The site to be covered here is a chemical patchwork. Greasy side chains, one of them a tryptophan, sit among acids on one side and several arginines on the other. A binder has to bury the greasy parts while matching each charge with its opposite, and a side chain that suits one patch may be wrong a single helical turn away.

The target is a response regulatory domain-containing protein from Acidobacteriota, and the sequence shown may be just one domain of it. The binder is a minibinder of 67 residues.

Target sequence: MKPLNVVIAQRECKTAETLARDLQNHFKMIAVARDLEEMRRTVPKHRADVAIIDLEAASLIEVDQLRREYPELTIVCTHRLADEGMWQAALSSGAQDCCHPSDVRSIVLAASRTQVMSRTTAA

Starting binder sequence: QGFRVYSRSESEEEERELEAEVAFKRIMREAYLAAVRLTSDPETRRRFFNAFRSIQRRFSAFISALN

Co-folded model of the target and the binder:
């Protein structure tokens, strides 16, 4: 497991707490932000490698802005529907995936893509 | 602020399994994106998407069963 720092922004506090608990064995550090404004301050504060963003708490425009501001940040979006339309829109905004917030494995896999896909080091 | 810090527990076996799943997911994403260019039909795309997600989950289940 790579030593990745993760920041979570979910609209509902209970969802954020459940997700943080479910992810705790996969990442070095997990921080929970109440909204995207707090996440922007948290990313540099905790040297975040991954942002997990609820699309009910942030718009795709804000996701795109965050990606442009932090090009090395891996963004994983969550949504309760997480259908193809939402997935395509999230990818177009620079996210690695759009997952249901209870789909812990998909979130872990999406968050880990930066370590495997960075440049040509997969060999 | 509601900040929480969690320590991850380490497992070399889990790291190996994760790497295999990440590699598989990367390949599947590219294959899916190429495949959906072959159709504009919304129902066909929905079926492709569901199959794509199902295959990823089955691969993860297969990896987990190796233990």

Every structure described below is a model and every outcome a computed forecast, so any of them may be mistaken.

On the target, Glu84, Trp87, Gln88 and Leu91 lie on one helical stretch, Asp97 and Cys98 sit in a loop, and Arg105, Leu109, Ser112, Arg113, Val116 and Arg119 line another helical stretch. The binder uses two helices. In the starting model, helix 1 sets Glu21 against the target's Arg105 and Lys25 against its Asp97, while Tyr32 and Leu33 cover Trp87. Helix 2 adds Arg45 opposite Glu84, Phe49 and Phe52 against Trp87, and Arg53 opposite Asp97. Each step below substitutes binder residues in the best design so far, called the parent.

## Step 1: E15D, R29Y, F49T

E15D and R29Y fall on helix 1 and F49T on helix 2. Together they underperform the parent in silico, so the starting design stays. In the parent, Glu15 has no lasting contact. Arg29 lies against the target's Trp87 and Leu91 and hydrogen-bonds to the backbone of Gln96, though it also sits near Arg113, a like charge. Phe49 covers the target's Asp83, Glu84 and Trp87. The variant's model is too uncertain to read new contacts from. Threonine offers Trp87 less greasy surface than phenylalanine, which may contribute, but the three changes cannot be separated.

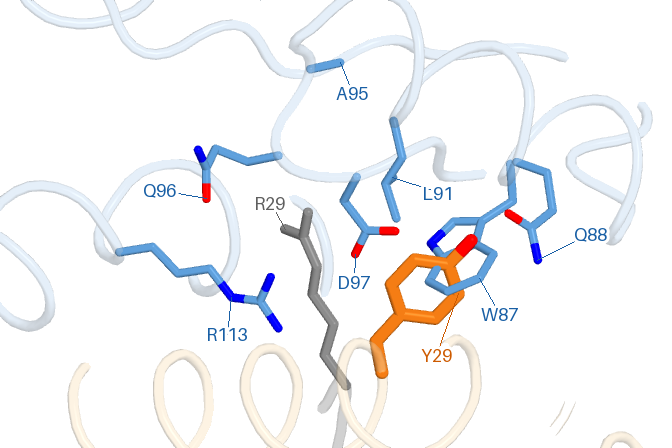
Close-up of R29Y laid onto the earlier design's pose, with the old side chain in gray, the new one in orange and target residues, including Trp87, Gln96 and Arg113, in blue. In every panel, a dashed line is a polar contact in that particular model; a bond that most other predictions lack is treated as absent in the text.

## Step 2: R29Q

This substitution exchanges the arginine at position 29, in helix 1, for glutamine. It outperforms the parent in silico and becomes the new parent. Gln29 keeps its contact with the target's Trp87 and its hydrogen bond to the backbone of Gln96, but gives up Leu91. The pose shifts, and the binder's Lys25 now also touches the target's Ala110. A likely reason is that glutamine removes the positive charge near the target's Arg113 while keeping a polar group for Gln96.

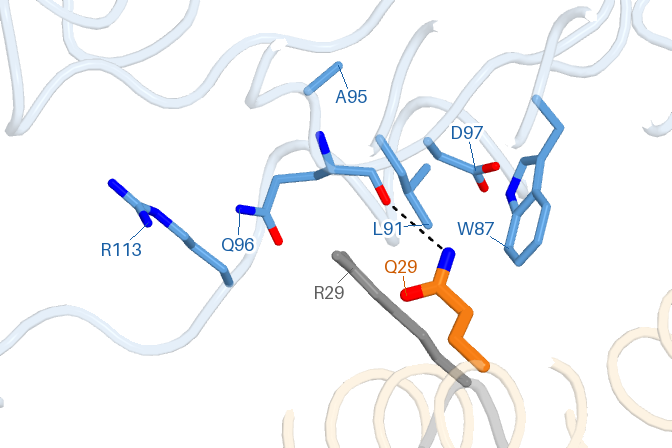
Close-up of R29Q with the target's Trp87, Leu91, Gln96 and Arg113 among the residues drawn.

## Step 3: V22I

Val22, in the middle of helix 1, becomes isoleucine. In silico the variant performs level with the parent, which is kept. Val22 rests on the target's Leu109; in a shifted pose, Ile22 rests on Ser112 and Arg113 instead. Both side chains are greasy and similar in size, which probably explains why the exchange makes so little difference.

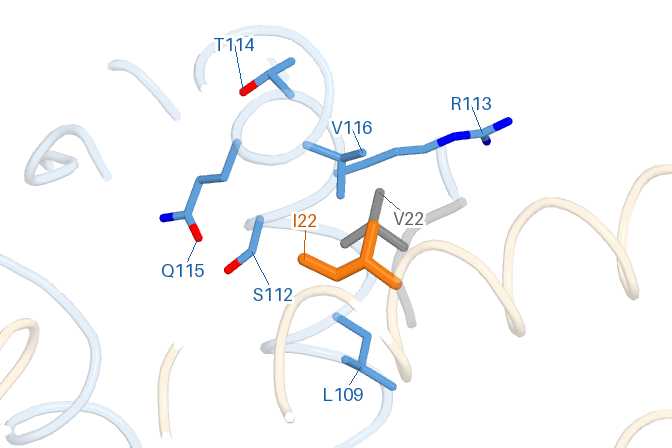
Close-up of V22I with the target's Leu109, Ser112, Arg113 and Val116 among the residues drawn.

## Step 4: L18G, Q29M, R53P

Two substitutions, L18G and Q29M, are in helix 1, and R53P is in helix 2. The trio underperforms the parent by a wide margin in silico and is dropped. Before the change, Leu18 touches the target's Lys2, Gln29 holds Trp87 and the backbone of Gln96, and Arg53 forms a salt bridge with Asp97 and a hydrogen bond to the backbone of Cys98. No reliable arrangement is predicted afterwards. Uncharged proline cannot pair with Asp97, a plausible part of the loss, but nothing here isolates it from the other two changes.

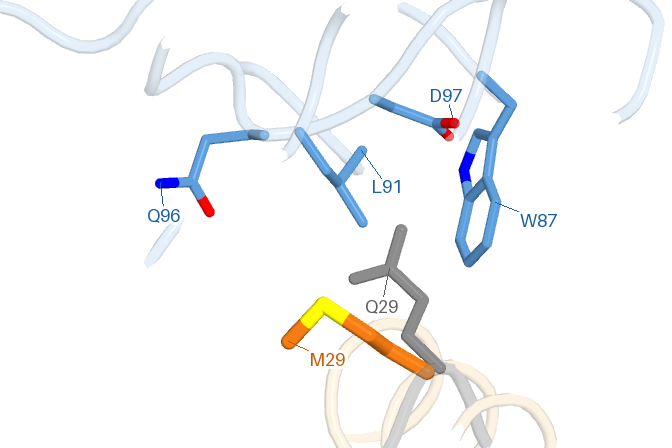
Close-up of Q29M laid onto the earlier design's pose, with the target's Trp87, Leu91, Gln96 and Asp97.

## Step 5: R16S, L18F, R53M

R16S and L18F alter helix 1, and R53M alters helix 2. As a set they underperform the parent in silico, and the parent remains. Arg16 has no lasting contact to lose. Leu18 touches the target's Lys2, and Arg53 again supplies the salt bridge with Asp97 and the bond to the backbone of Cys98. The new contacts cannot be read with confidence. Methionine is long but uncharged, so it would leave Asp97 without that partner; how much this matters beside L18F stays open.

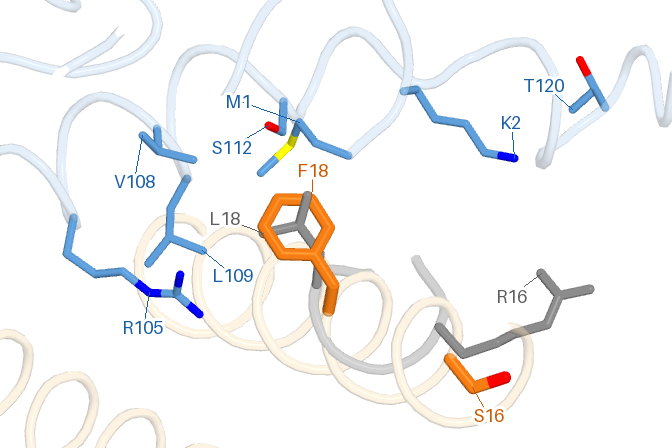
Close-up of L18F and R16S with the target's Met1, Lys2, Arg105, Leu109 and Ser112 among the residues drawn.

## Step 6: R45L

Here a single arginine in helix 2 becomes leucine. The variant underperforms the parent heavily in silico, so Arg45 stays. In the parent this residue forms a salt bridge with the target's Glu84. The leucine version has no dependable predicted pose, but a greasy side chain cannot pair with an acid, and losing that charge match is the likeliest cause.

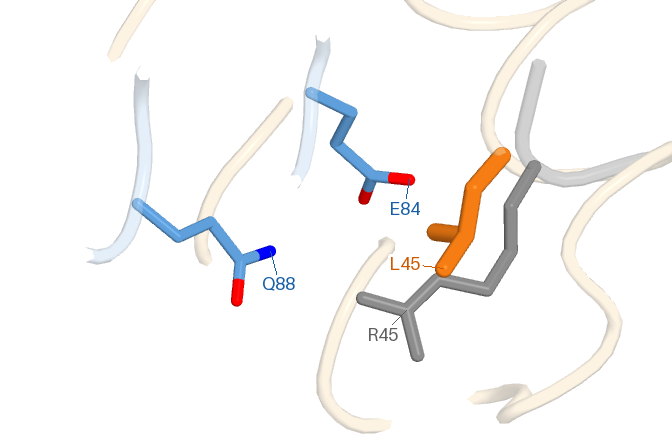
Close-up of R45L laid onto the earlier design's pose, with the target's Glu84 and Gln88.

## Step 7: E15Q

Glu15, near the start of helix 1, is replaced by glutamine. The result is a tie with the parent in silico, and the parent is retained. Glu15 only grazes the target's Lys2. In a shifted pose, Gln15 lies against Met1 and hydrogen-bonds to its backbone. These extra contacts bring no predicted benefit, and the model does not show why.

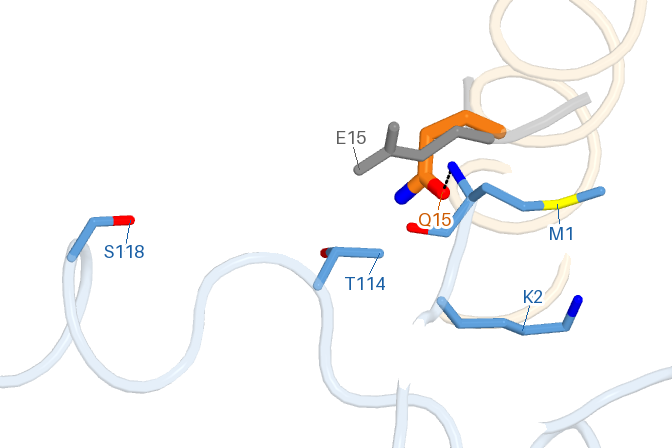
Close-up of E15Q with the target's Met1, Lys2, Thr114 and Ser118.

## Step 8: Q29N

Position 29 changes again, from glutamine to asparagine. This variant underperforms the parent in silico and is not carried forward. Gln29 touches the target's Trp87 and hydrogen-bonds to the backbone of Gln96; for Asn29 no pose can be trusted. Asparagine carries the same amide on a shorter side chain, so it may not reach both partners.

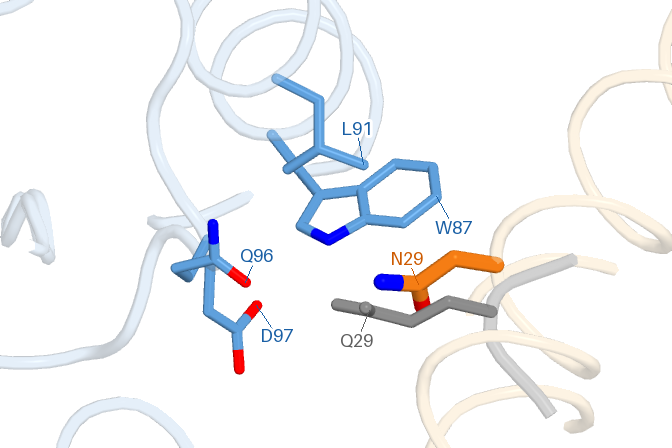
Close-up of Q29N with the target's Trp87, Leu91, Gln96 and Asp97.

## Step 9: E19Q, Q29E, F49L

E19Q and Q29E are in helix 1, F49L in helix 2. The combination underperforms the parent in silico, leaving the parent in place. Glu19 has no lasting contact at this stage, Gln29 holds Trp87 and the backbone of Gln96, and Phe49 covers the target's Asp83, Glu84 and Trp87. The variant's contacts are unclear. Leucine is greasy but lacks the aromatic ring that faces Trp87, which could hurt, though the glutamate at 29 may be equally to blame.

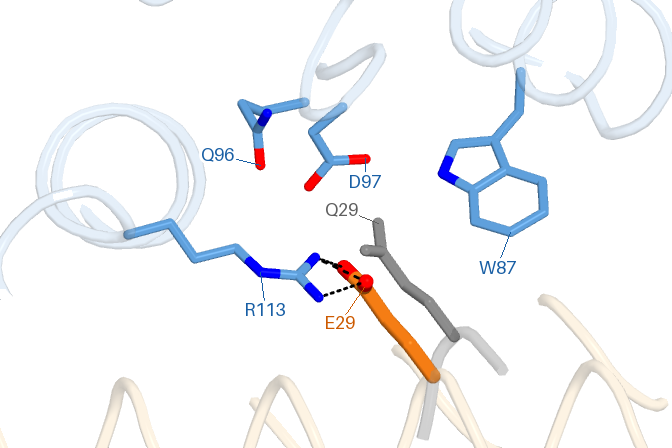
Close-up of Q29E with the target's Trp87, Gln96, Asp97 and Arg113.

## Step 10: E15L, E21F, K25F

All three substitutions put greasy side chains in place of charged ones along helix 1. The variant falls far short of the parent in silico, and the parent continues. Glu15 merely brushes the target's Lys2, but Glu21 forms a salt bridge with Arg105 and touches Leu109, while Lys25 pairs with Asp97 and touches Leu109 and Ala110. No firm pose replaces these. Phenylalanine cannot pair with either charge, so the lost salt bridges probably matter, without showing which counts more.

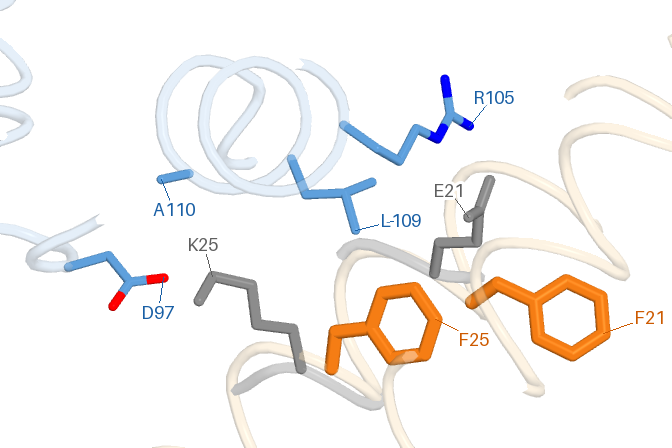
Close-up of K25F and E21F laid onto the earlier design's pose, with the target's Asp97, Arg105, Leu109 and Ala110.

## Step 11: R57A

This substitution trims Arg57, in helix 2, to alanine. The two designs are about equal in silico, so the parent is unchanged. Arg57 forms a salt bridge with the target's Asp103, and Ala57 has no lasting contact. The pose shifts and Lys25 lets go of Ala110. By inference, this salt bridge adds little to predicted binding, in contrast to the one lost at Arg45.

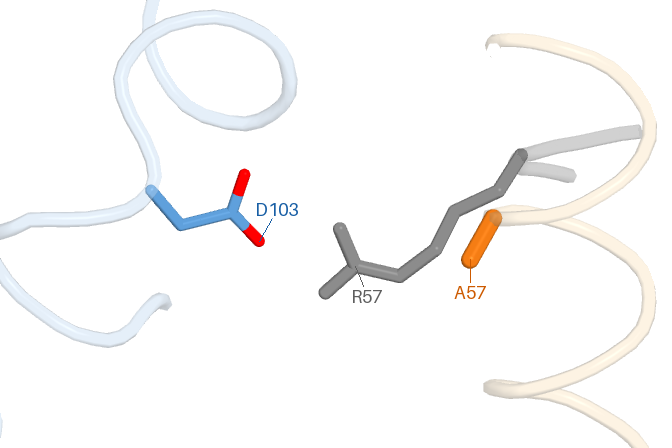
Close-up of R57A with the target's Asp103.

## Step 12: L18Q

Leu18, in helix 1, becomes glutamine. The variant underperforms the parent in silico and is set aside. Leu18 touches the target's Lys2; Gln18 does so too, and adds a hydrogen bond to Ser112. On contacts alone this looks like a gain, so they do not explain the result.

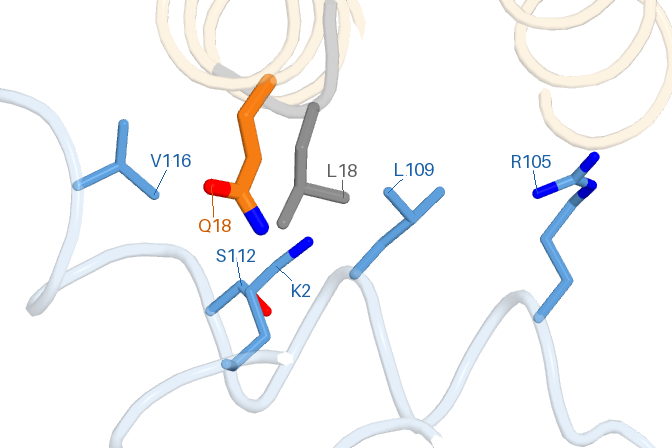
Close-up of L18Q with the target's Lys2, Arg105, Leu109, Ser112 and Val116.

## Step 13: K25R

One basic residue replaces another at position 25 of helix 1. The arginine version outperforms the parent by a wide margin in silico and becomes the new parent. Lys25 pairs with the target's Asp97 and touches Leu109 and Ala110. Arg25 instead hydrogen-bonds to Ser106 and rests on Ser106 and Leu109. Nearby, Glu15 gains a salt bridge with the target's Arg119, Glu19 meets Val116 and Gln29 meets Leu91, while Leu18 leaves Lys2 and Gln29 loses its bond to the backbone of Gln96. The charge is unchanged, so the benefit may come from arginine's larger polar group and the contacts that rearrange around it.

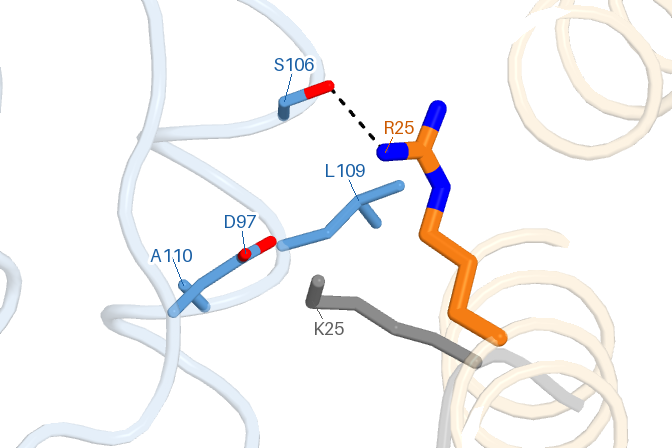
Close-up of K25R with the target's Asp97, Ser106, Leu109 and Ala110.

## Step 14: E19Q

Glu19, in helix 1, becomes glutamine, this time alone. It underperforms the parent in silico, and the glutamate stays. Glu19 forms a salt bridge with the target's Arg119 and lies against Val116, whereas Gln19 only skims Ser112. Glu15 also loses its salt bridge with Arg119, and Val22 its contact with Val116. Neutral glutamine cannot form a salt bridge with Arg119, which fits the decline.

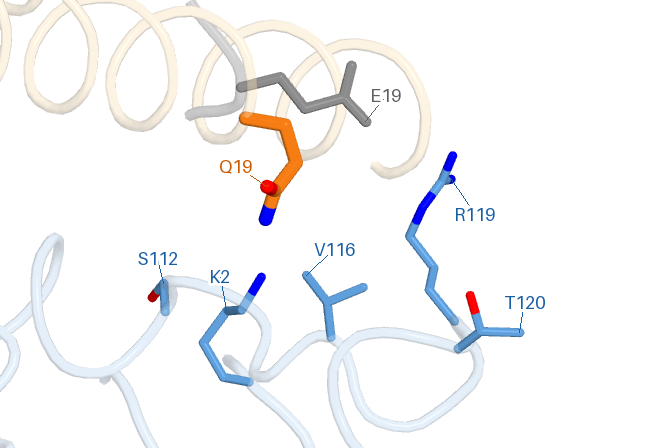
Close-up of E19Q with the target's Lys2, Ser112, Val116, Arg119 and Thr120.

## Step 15: Y32F

Tyr32, in helix 1, loses its hydroxyl group by becoming phenylalanine. In silico there is little to choose between variant and parent, and the parent is kept. The hydrogen bond to the target's Glu84 disappears, but the ring still covers Glu84 and Trp87, and Arg26 picks up Met117. The ring, rather than the hydroxyl, seems to do most of the work.

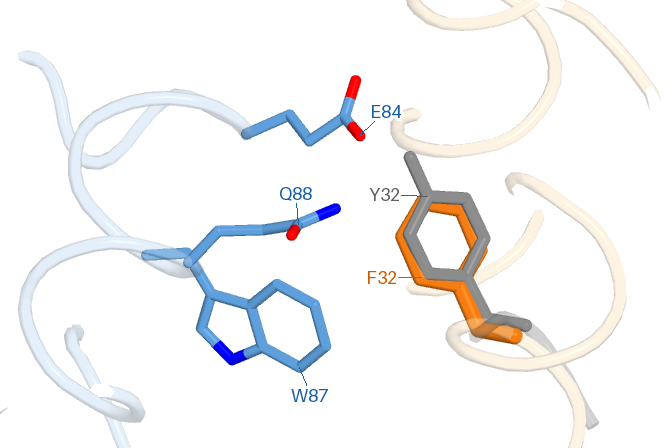
Close-up of Y32F with the target's Glu84, Trp87 and Gln88.

## Step 16: V5P, L18F, V22I

V5P lies in the loop before helix 1; L18F and V22I lie in the helix. Together they underperform the parent in silico, so none is adopted. Position 5 has no lasting contact either way. Leu18 touches the target's Ser112 and Val116, while Phe18 spreads over Lys2, Arg105, Val108, Leu109 and Ser112. Position 22 keeps Leu109 and Arg113 but swaps Val116 for Ser112. Glu15 loses its salt bridge with Arg119, and Glu19 its contact with Val116. The lost charge pairing may outweigh the wider greasy contact, but the responsible substitution is not identified.

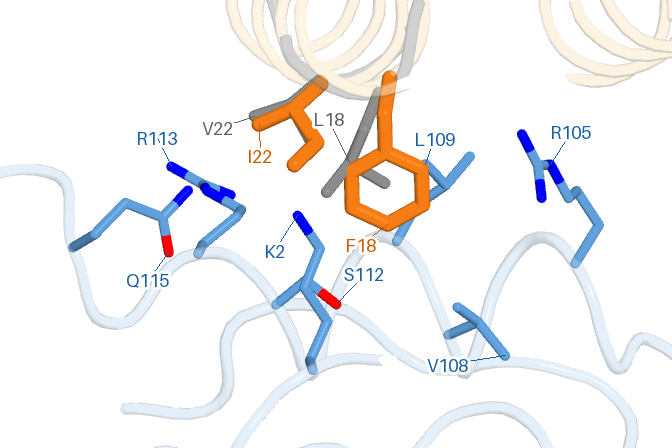
Close-up of L18F and V22I with the target's Lys2, Arg105, Leu109, Ser112 and Arg113 among the residues drawn.

## Step 17: R25K, L33K, F49V

R25K restores the earlier lysine in helix 1, L33K changes the same helix, and F49V changes helix 2. The trio underperforms the parent severely in silico and is rejected. Arg25 holds the target's Ser106 and Leu109, Leu33 lies on Trp87, and Phe49 covers Asp83, Glu84 and Trp87. No settled pose follows. Charged lysine and smaller valine both look like poorer company for Trp87, though the shares of the three changes are unknown.

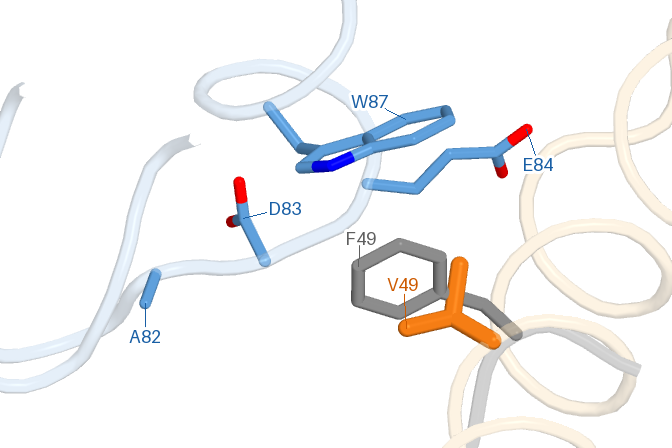
Close-up of F49V laid onto the earlier design's pose, with the target's Ala82, Asp83, Glu84 and Trp87.

## Step 18: E17L, V36A, S64D

E17L and V36A are in helix 1, S64D in helix 2. The set outperforms the parent in silico and is carried forward as the new parent. Position 17 has no lasting contact before or after. Val36 grazes the target's Glu84 and Gln88; Ala36 grazes only Gln88. Ser64 touches nothing, but Asp64 forms a salt bridge with Arg105, to which Ser60 now hydrogen-bonds. Arg26 meets Met117, while Arg25 comes close to Arg105, a like charge. The new acid opposite Arg105 is the clearest candidate for the gain, but no variant tests it alone.

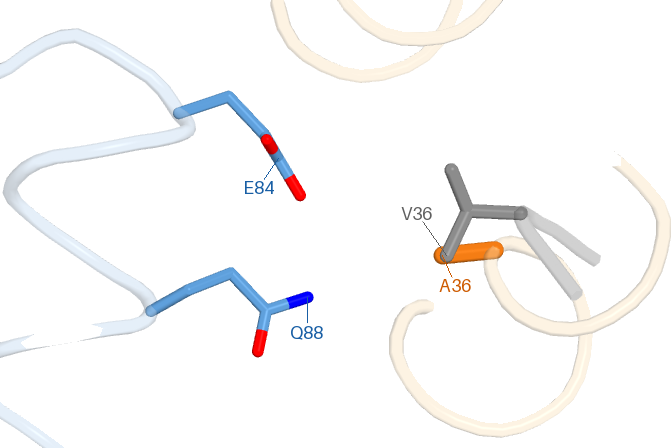
Close-up of V36A with the target's Glu84 and Gln88.

## Step 19: L18F

Phenylalanine replaces Leu18 with no other change. The variant underperforms the parent in silico, and the leucine remains. Leu18 lies against the target's Met1; Phe18 reaches Lys2, Val108, Leu109 and Ser112. Meanwhile Glu15 loses its contacts with Met1, including a hydrogen bond to the backbone, and its salt bridge with Arg119. The bulkier ring may gain greasy contact at its neighbor's expense.

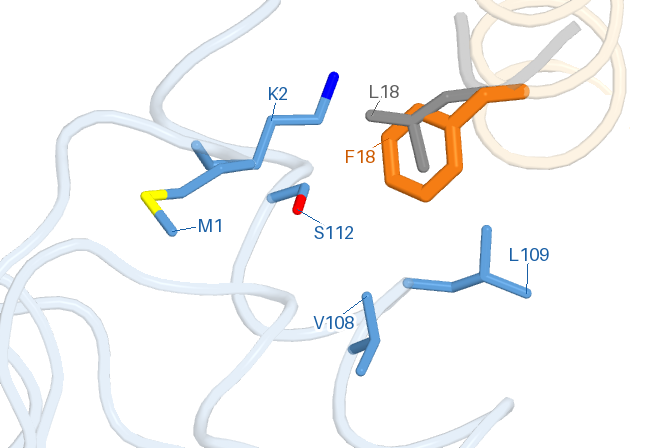
Close-up of L18F with the target's Met1, Lys2, Val108, Leu109 and Ser112.

## The final design

The best design overall is the one from step 18, which outperforms the starting design by a wide margin in silico. It carries R29Q, K25R, E17L, V36A and S64D.

Final binder sequence: QGFRVYSRSESEEEERLLEAEVAFRRIMQEAYLAAARLTSDPETRRRFFNAFRSIQRRFSAFIDALN

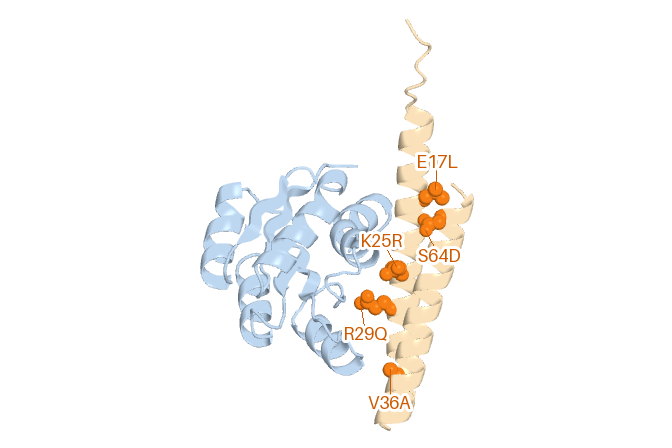
The whole final complex, with the target in pale blue, the binder in pale orange and the side chains that differ from the start as orange spheres.

## What this target wants from a binder

The predictions favor a binder that matches charges at both ends of the site and keeps greasy, largely aromatic cover over Trp87 between them. Opposite the target's Glu84, position 45 wants arginine: leucine alone is far worse. Opposite Arg119, position 19 wants glutamate once the arginine at 25 is in place. Acids at 21 and 64 both face Arg105, but each was changed only alongside others, so their value is likely rather than shown. The same doubt covers Arg53, which pairs with Asp97.

Around Trp87, position 32 needs an aromatic ring, with or without the hydroxyl. Phe49 and Leu33 look worth keeping, since every set that altered them did worse, though none tested them singly. Position 29 favors glutamine over both arginine and the shorter asparagine.

Position 25 favors arginine over lysine, so equal charge does not mean equal fit. Position 18 favors leucine: glutamine and phenylalanine each do worse alone, even while making additional contacts. Position 22 accepts valine or isoleucine, and Arg57 can be trimmed to alanine at little predicted cost. Glutamine at 15 was also tolerated, but only before Glu15 was modelled pairing with Arg119.

What to avoid, then, is removing a charge that faces Glu84 or Arg119, placing a positive charge near Arg113 from position 29, and counting contacts as if each were worth the same.